Client: The target is an Rx N-terminal domain-containing protein from Mesangiospermae, possibly a single domain of it.

Target sequence: MDEVTQAVENLKKEWSQAVEQLEVCIAAIESCGKMGKGTEEAMSLPRLNGSAQDALQLLNALQCRLDLLAEQLPTFEEVQSGQATLGSWKEQYQRLRVNLRSANLQAKANIGKAAQEEV

Starting minibinder: MFEGFSEEELEIALRTVEALQALIDRADEFSEDDLEDAFVAIAQAAREAGPTEPMTDFRDELLAVYQGNDLEEIREELEELRRRIEEQMRRNRQ

Backbone model:
């Protein structure tokens, strides 16, 4: 396997790991306040959002690296496949941003409901 | 939060909040995505200026101010942060 092809495969692994990390953060944010412990869970939201944004920044960096490397792949078919992967990553990135926004709206709603149910 | 900040960190924090206030005052000039990108970029720049634990905590709070809140809520939270930073700076001079 040539050096550029190996670098692209390594980027794909990094991408998958960063997406998984981000999805864990999003799920944790979305569930904040559901168990009637809204004030305690609200204290974790800043850290969860910071971690989510760090993952988004890594995803952006990986997109930039793939954009540079895909043009250097040894065959036309591999260049086209790398560029298709980049397009897919951009779409997934935007969906994850929407999901993060939605998770925070849900967390706010959960915390507000929990506060009303307390005395 | 600001009790543990150095003078330099407080100055960075104040300028950061002021930049975010200016951004939010112009929010109608941006798409939702562009506004978020600008807000996040300003918050990240604060941490990059001094990547200490206090500045990371501050960056995290700014991101929490943005997410899940409407523009008026964001504006109110930014003004409260500004007030707290200025109060701490005043206390440190005494």
């Amino acid at each position: 396997m040539d050096e550029v092809t190996q670098a692209v495969e390594n980027l794909k692994k990094e991408w998958s790991q960063a997406v998984e990390q981000l999805e864990v953060c999003i799920a944790a944010i979305e569930s904040c306040g559901k168990m009637g412990k809204g004030t305690e869970e609200a204290m974790s939201l800043p850290r969860l959002n910071g971690s989510a944004q760090d993952a988004l920044q890594l995803l952006n960096a990986l997109q930039c690296r793939l954009d540079l490397l895909a043009e250097q792949l040894p065959t036309f078919e591999e260049v086209q496949s790398g560029q298709a992967t980049l397009g897919s990553w951009k779409e997934q990135y935007q969906r994850l941003r929407v999901n993060l926004r939605s998770a925070n709206l849900q967390a706010k709603a959960n915390i507000g409901k929990a506060a009303q149910e307390e005395v | 939060m600001f009790e543990g900040f150095s003078e330099e960190e407080l100055e960075i924090a104040l300028r950061t909040v002021e930049a975010l206030q200016a951004l939010i005052d112009r929010a109608d000039e941006f798409s939702e995505d562009d506004l978020e990108d600008a807000f996040v970029a300003i918050a990240q720049a604060a941490r990059e200026a001094g990547p200490t634990e206090p500045m990371t905590d501050f960056r995290d709070e700014l991101l929490a101010v943005y997410q899940g809140n409407d523009l008026e809520e964001i504006r109110e939270e930014l003004e409260e942060l500004r007030r707290r930073i200025e109060e701490q700076m005043r206390r440190n001079r005494q």

Consultant: Every structure and change in binding discussed here is predicted, not measured.

Client: What does D33Q do in the binder's second helix?

Consultant: It is predicted to be helpful and gives us the working design. D33 forms a salt bridge with target R101 and a backbone hydrogen bond to target R97, whereas Q33 just rests against R97. Binder E32 leaves R101, which gains backbone hydrogen bonds with binder Y66, Q67 and N69. Removing the charge may free that arginine for these new partners.

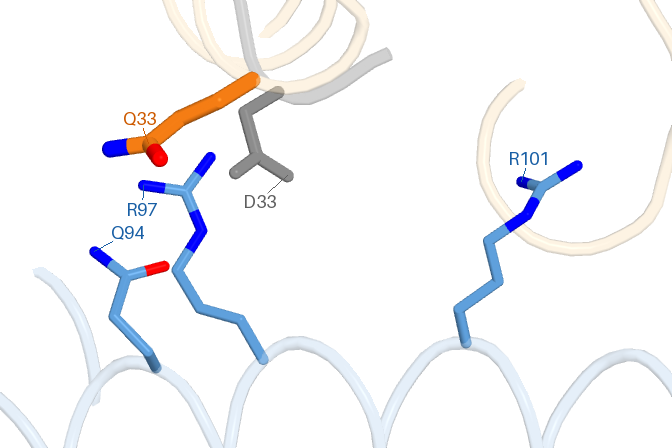
D33Q with target Q94, R97 and R101, showing the old side chain in gray, the new in orange and target residues in blue. Only one of the repeated predictions is pictured each time, with dashes for its possible hydrogen bonds; the description keeps to bonds found in a majority of the models.

Client: And Q67S, in the third helix?

Consultant: The modelled interface deteriorates sharply. Q67 lies against target L100 and N104 and has the backbone bond to R101. Serine keeps only N104, probably because it is too short to fill the site.

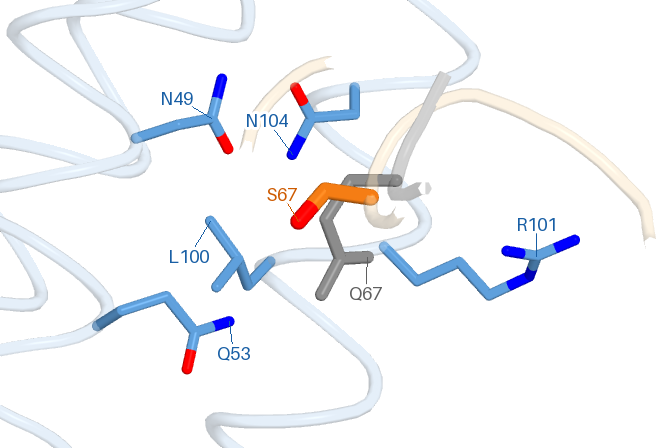
Q67S beside target N49, Q53, L100, R101 and N104.

Client: How does Q44K fare in the second helix?

Consultant: It is predicted to bind worse. Lysine preserves the hydrogen bond to target Q57 and adds a salt bridge to target D54, but binder V40 loses touch with target Q53. The extra charge pair may not repay that lost packing.

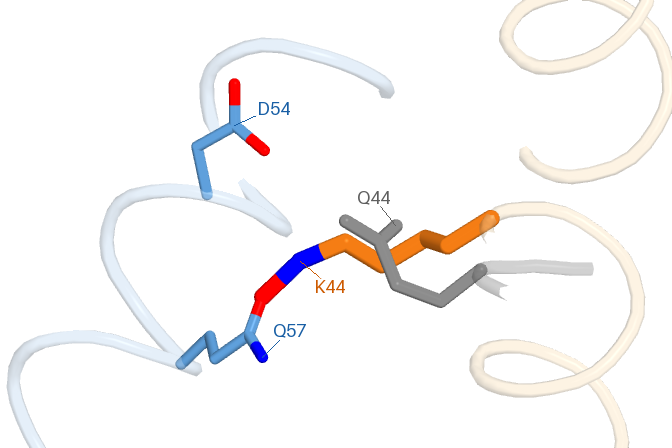
Q44K with target D54 and Q57.

Client: What about D60P, in the third helix?

Consultant: The calculation strongly disfavors it. D60 sits against target P46 and R47; with proline, no reliable binding arrangement emerges. Proline lacks a backbone NH and plausibly distorts this helix.

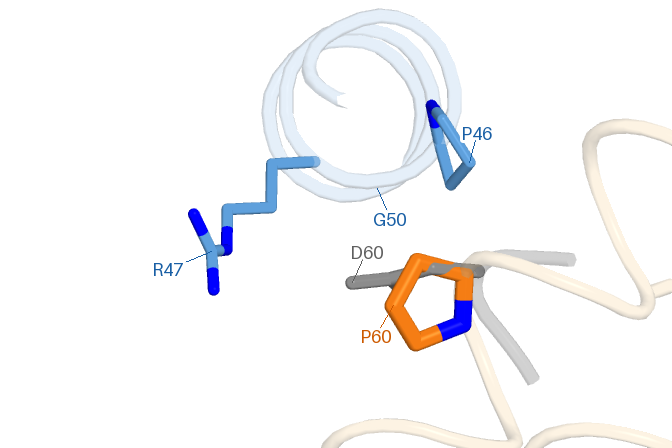
D60P near target P46, R47 and G50.

Client: Next, D37E+D60S+E73F?

Consultant: Together they are predicted to be very harmful, leaving the binder's placement uncertain. They alter the salt bridges from D37 to target R97 and from fourth-helix E73 to target K108, as well as D60's packing. No single mutation can be blamed.

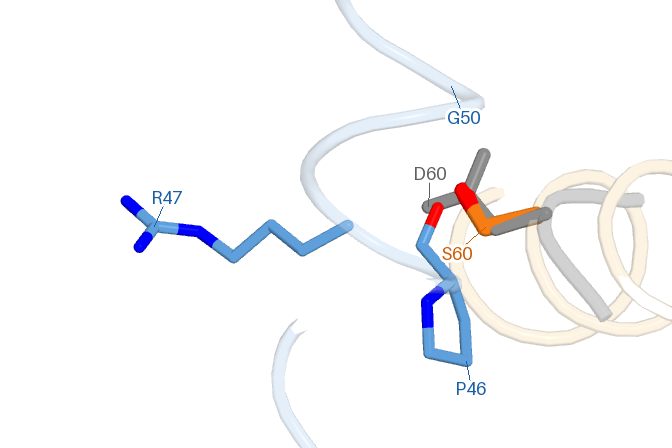
D60S near target P46, R47 and G50.

Client: What comes of V40I+D60E?

Consultant: This pair is predicted to destabilize the complex greatly. I40 still meets target Q53, but E60 keeps target P46 without R47, and binder Y66 and Q67 lose their backbone bonds to R101. Even chemically conservative substitutions seem able to shift the fit.

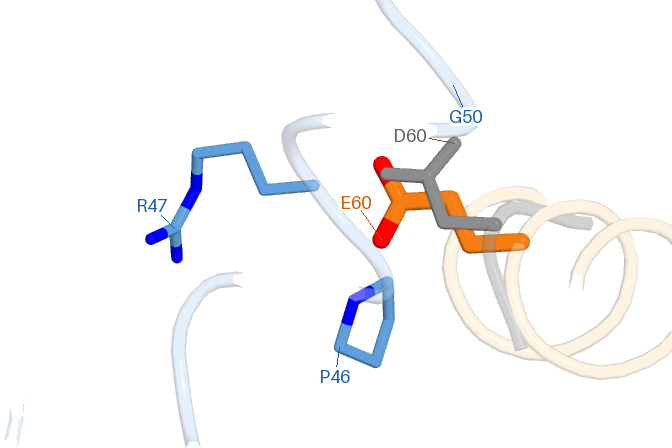
D60E with target P46, R47 and G50.

Client: And V40A+N69D?

Consultant: Predicted binding is far worse, with no dependable docking. Alanine offers target Q53 less surface, while aspartate adds charge to the loop where N69 has its backbone bond to R101. Either could be responsible.

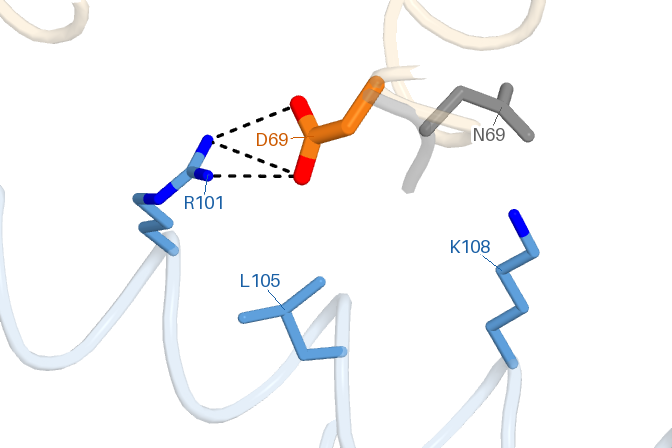
N69D beside target R101, L105 and K108.

Client: How about E36D+Q67N?

Consultant: It is predicted to be harmless, with no real gain, so the working design stays. Second-helix D36 retains the salt bridge to target R97. N67 gives up L100 but keeps R101 and N104 and hydrogen-bonds to target N49, which binder L63 now touches too. Those additions may offset the shorter side chain.

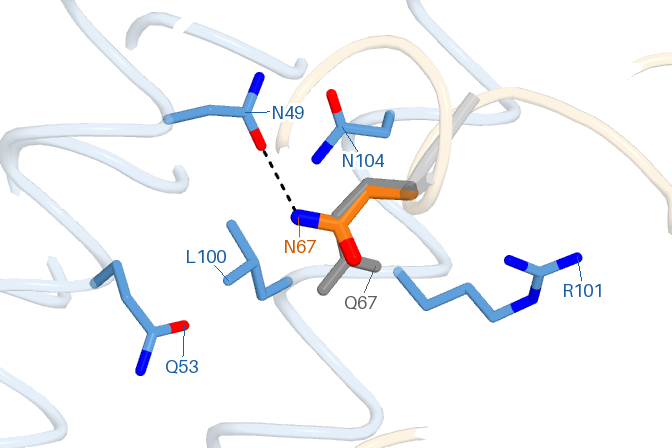
Q67N among target N49, Q53, L100, R101 and N104.

Client: What happens with R59Q, in the third helix?

Consultant: The modelled interface deteriorates badly. The salt bridge to target D54 disappears, glutamine finds no lasting partner, and binder D60 slips off target R47. A positive charge seems useful opposite this acidic spot.

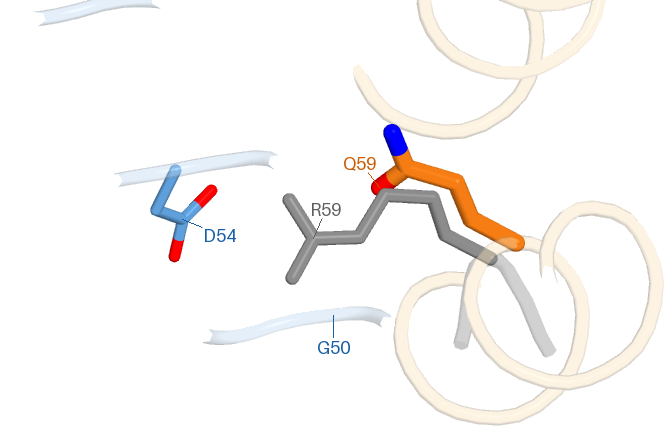
R59Q with target G50 and D54.

Client: And D37H+R59D?

Consultant: The calculation disfavors it. H37 trades the salt bridge with target R97 for a hydrogen bond to target Y93, while binder E32 takes up R97. D59 loses D54 and carries the same charge as it. The contacts don't explain why this costs less than R59Q alone.

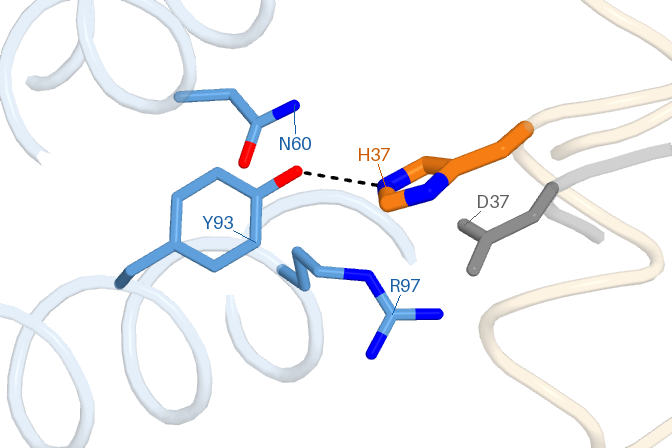
D37H near target N60, Y93 and R97.

Client: What does D60W+Q67Y give?

Consultant: It is predicted to bind much worse, and no trustworthy complex forms. Bulky rings replace the aspartate at target P46 and R47 and the glutamine at L100 and N104, so their effects cannot be separated.

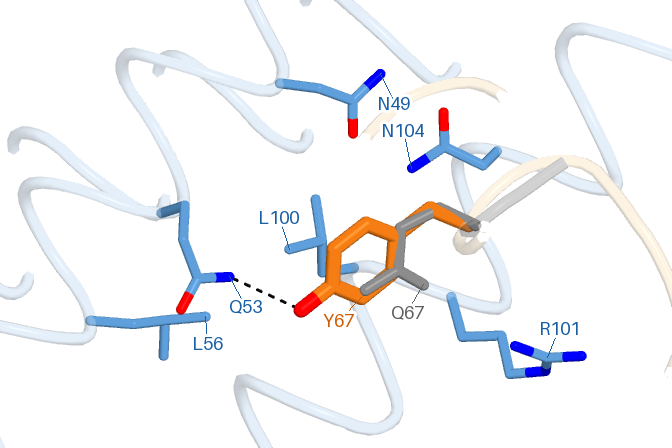
Q67Y with target N49, Q53, L56, L100, R101 and N104.

Client: Then A38K+G50K+Q67L?

Consultant: That combination is strongly disfavored by the calculation. Binder positions 38, in the second helix, and 50, in a loop, make no stable target contact before or after. L67 lies against target L100, R101 and N104 without the backbone bond to R101. Binder Q33 gains a backbone bond to R97, while D60 loses target R47. Lost contacts or the added charges could each contribute.

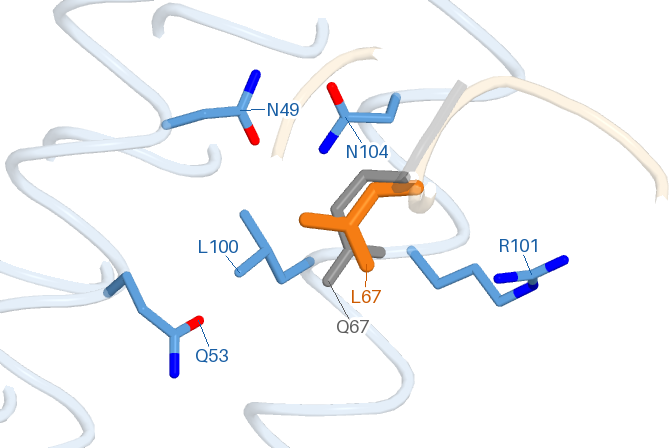
Q67L among target N49, Q53, L100, R101 and N104.

Client: How does Q44W+E61R turn out?

Consultant: It is predicted to destabilize the complex. W44 exchanges the hydrogen bond to target Q57 for packing against Q53 and Q57, and third-helix position 61 only grazes target P46 either way. Binder L63 gains N49, but the R59 salt bridge and D60's contact with target R47 vanish, perhaps outweighing the new packing.

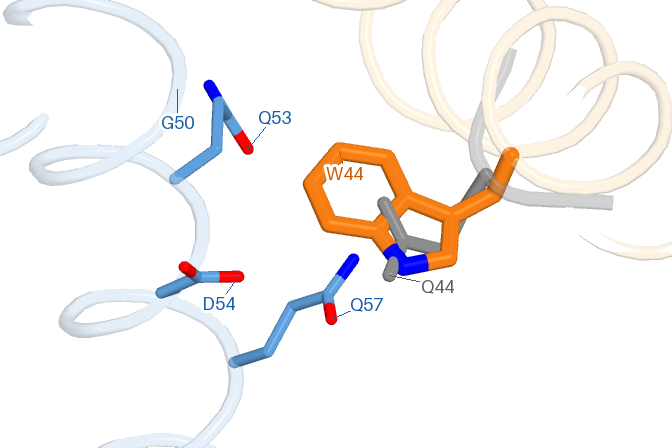
Q44W beside target G50, Q53, D54 and Q57.

Client: And R59K?

Consultant: The modelled interface scarcely changes in quality, and the working design stands. Lysine loses the D54 salt bridge and merely brushes target G50. Compared with glutamine, this suggests that nearby positive charge matters more than the bridge itself.

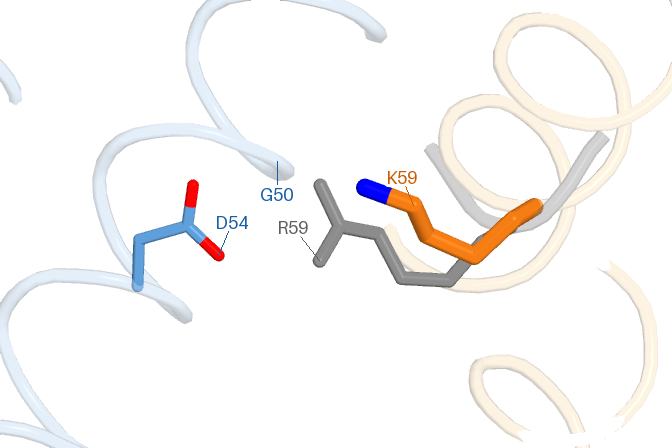
R59K with target G50 and D54.

Client: What about V40H+E61P+N69H?

Consultant: It is predicted to be highly harmful, with no clear bound position. Histidines replace the residues meeting target Q53 and R101, and proline enters the third helix. Helix distortion is plausible but not isolated here.

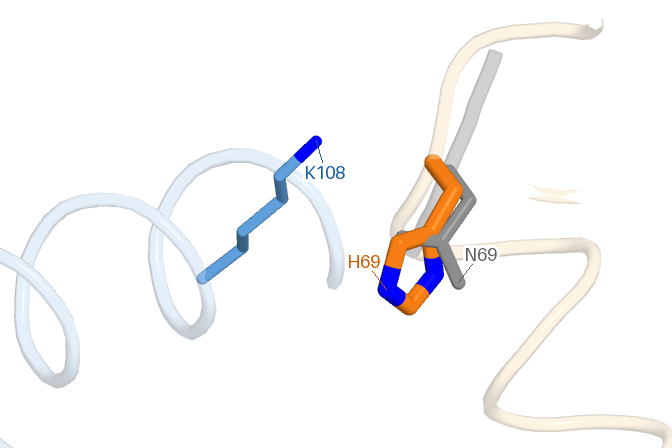
N69H near target K108.

Client: How does L63V+Q67W do?

Consultant: The modelled interface improves, and both mutations join the working design. Third-helix V63 keeps target Q53 and adds N49. W67 retains L100, N104 and the R101 backbone bond, hydrogen-bonds to Q53 and extends its packing to L56, R97 and R101. Binder R59 gains hydrogen bonds to target Q57 and the G50 backbone, while Q44 releases Q57. The indole appears to span both target helices, perhaps with room made by valine, though neither mutation is tested alone.

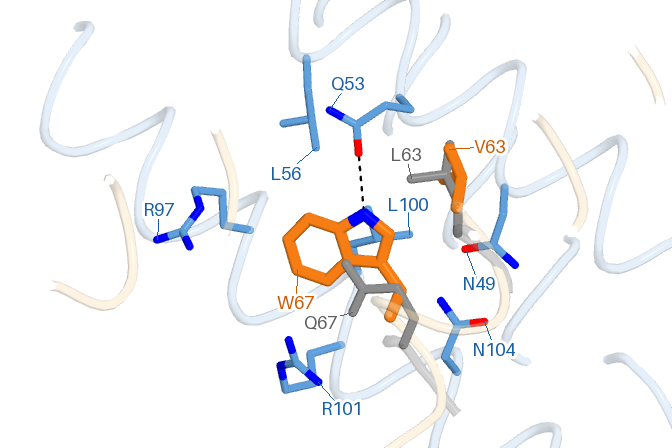
Q67W and L63V with target N49, Q53, L56, R97, L100, R101 and N104.

Client: And R15A, in the first helix?

Consultant: It is predicted to be neutral and is not kept. Neither side chain holds any contact with the target.

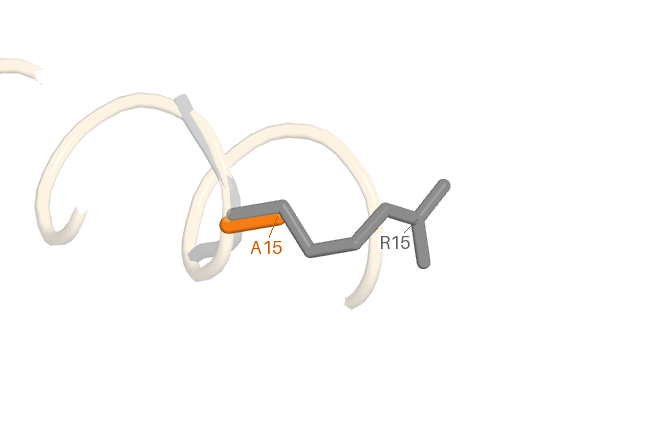
R15A, with no target residue close enough to draw.

Client: What does V40Q+A64R+G68A do?

Consultant: It is predicted to bind better, and all three are carried forward. Q40 still rests on target Q53. In the third helix, R64 adds target L45 to alanine's contacts with P46 and N49, and A68 adds N104 while keeping the backbone bond to K108. Binder R59 loses its bond to Q57. Extra packing and alanine's preference for helices may help, but the credit is shared.

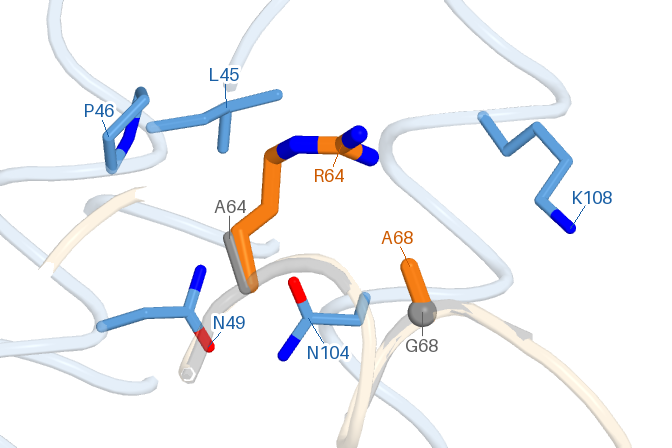
A64R and G68A with target L45, P46, N49, N104 and K108.

Client: Which design is best overall?

Consultant: This working design, D33Q+V40Q+L63V+A64R+Q67W+G68A, has a confidently modelled interface and is predicted to bind far better than the start.

Its sequence: MFEGFSEEELEIALRTVEALQALIDRADEFSEQDLEDAFQAIAQAAREAGPTEPMTDFRDELVRVYWANDLEEIREELEELRRRIEEQMRRNRQ

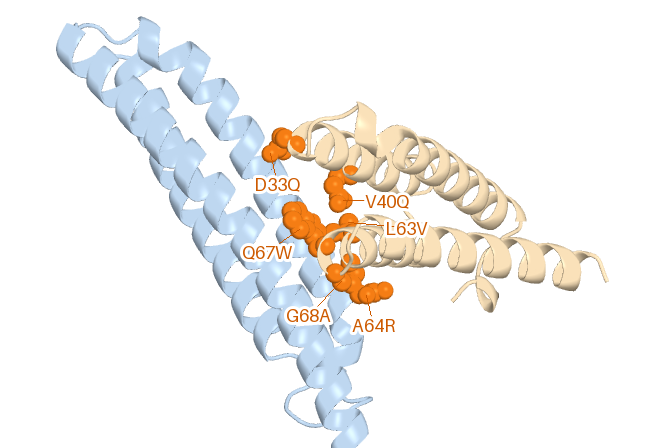
The whole final complex, with the target pale blue, the binder pale orange and side chains that differ from the start as orange spheres.

Client: So what does this target want from a binder?

Consultant: The predictions favor a third helix that fits closely against two target helices. Tryptophan at binder 67, paired with valine at 63, covers the patch around target Q53, L56, L100 and R101. Long arginine at 64 and small alanine at 68 extend the packing to target L45 and N104. Position 59 favors a positive charge near target D54, and 60 is best left as aspartate, since every design changing it fares much worse.

Around that core, the favored design has neutral Q33, which ends up hydrogen-bonding to target Y93 and Q94, and Q40 against Q53. It keeps acids at 36 and 73 for target R97 and K108, and N69 for R101 and K108. Binder R47 also pairs with target D54, though no trial tests it.

The calculations argue against proline in the third helix, serine at 67, losing the positive charge at 59 and lysine at 44. An added salt bridge is not enough in itself, especially when neighboring packing is lost.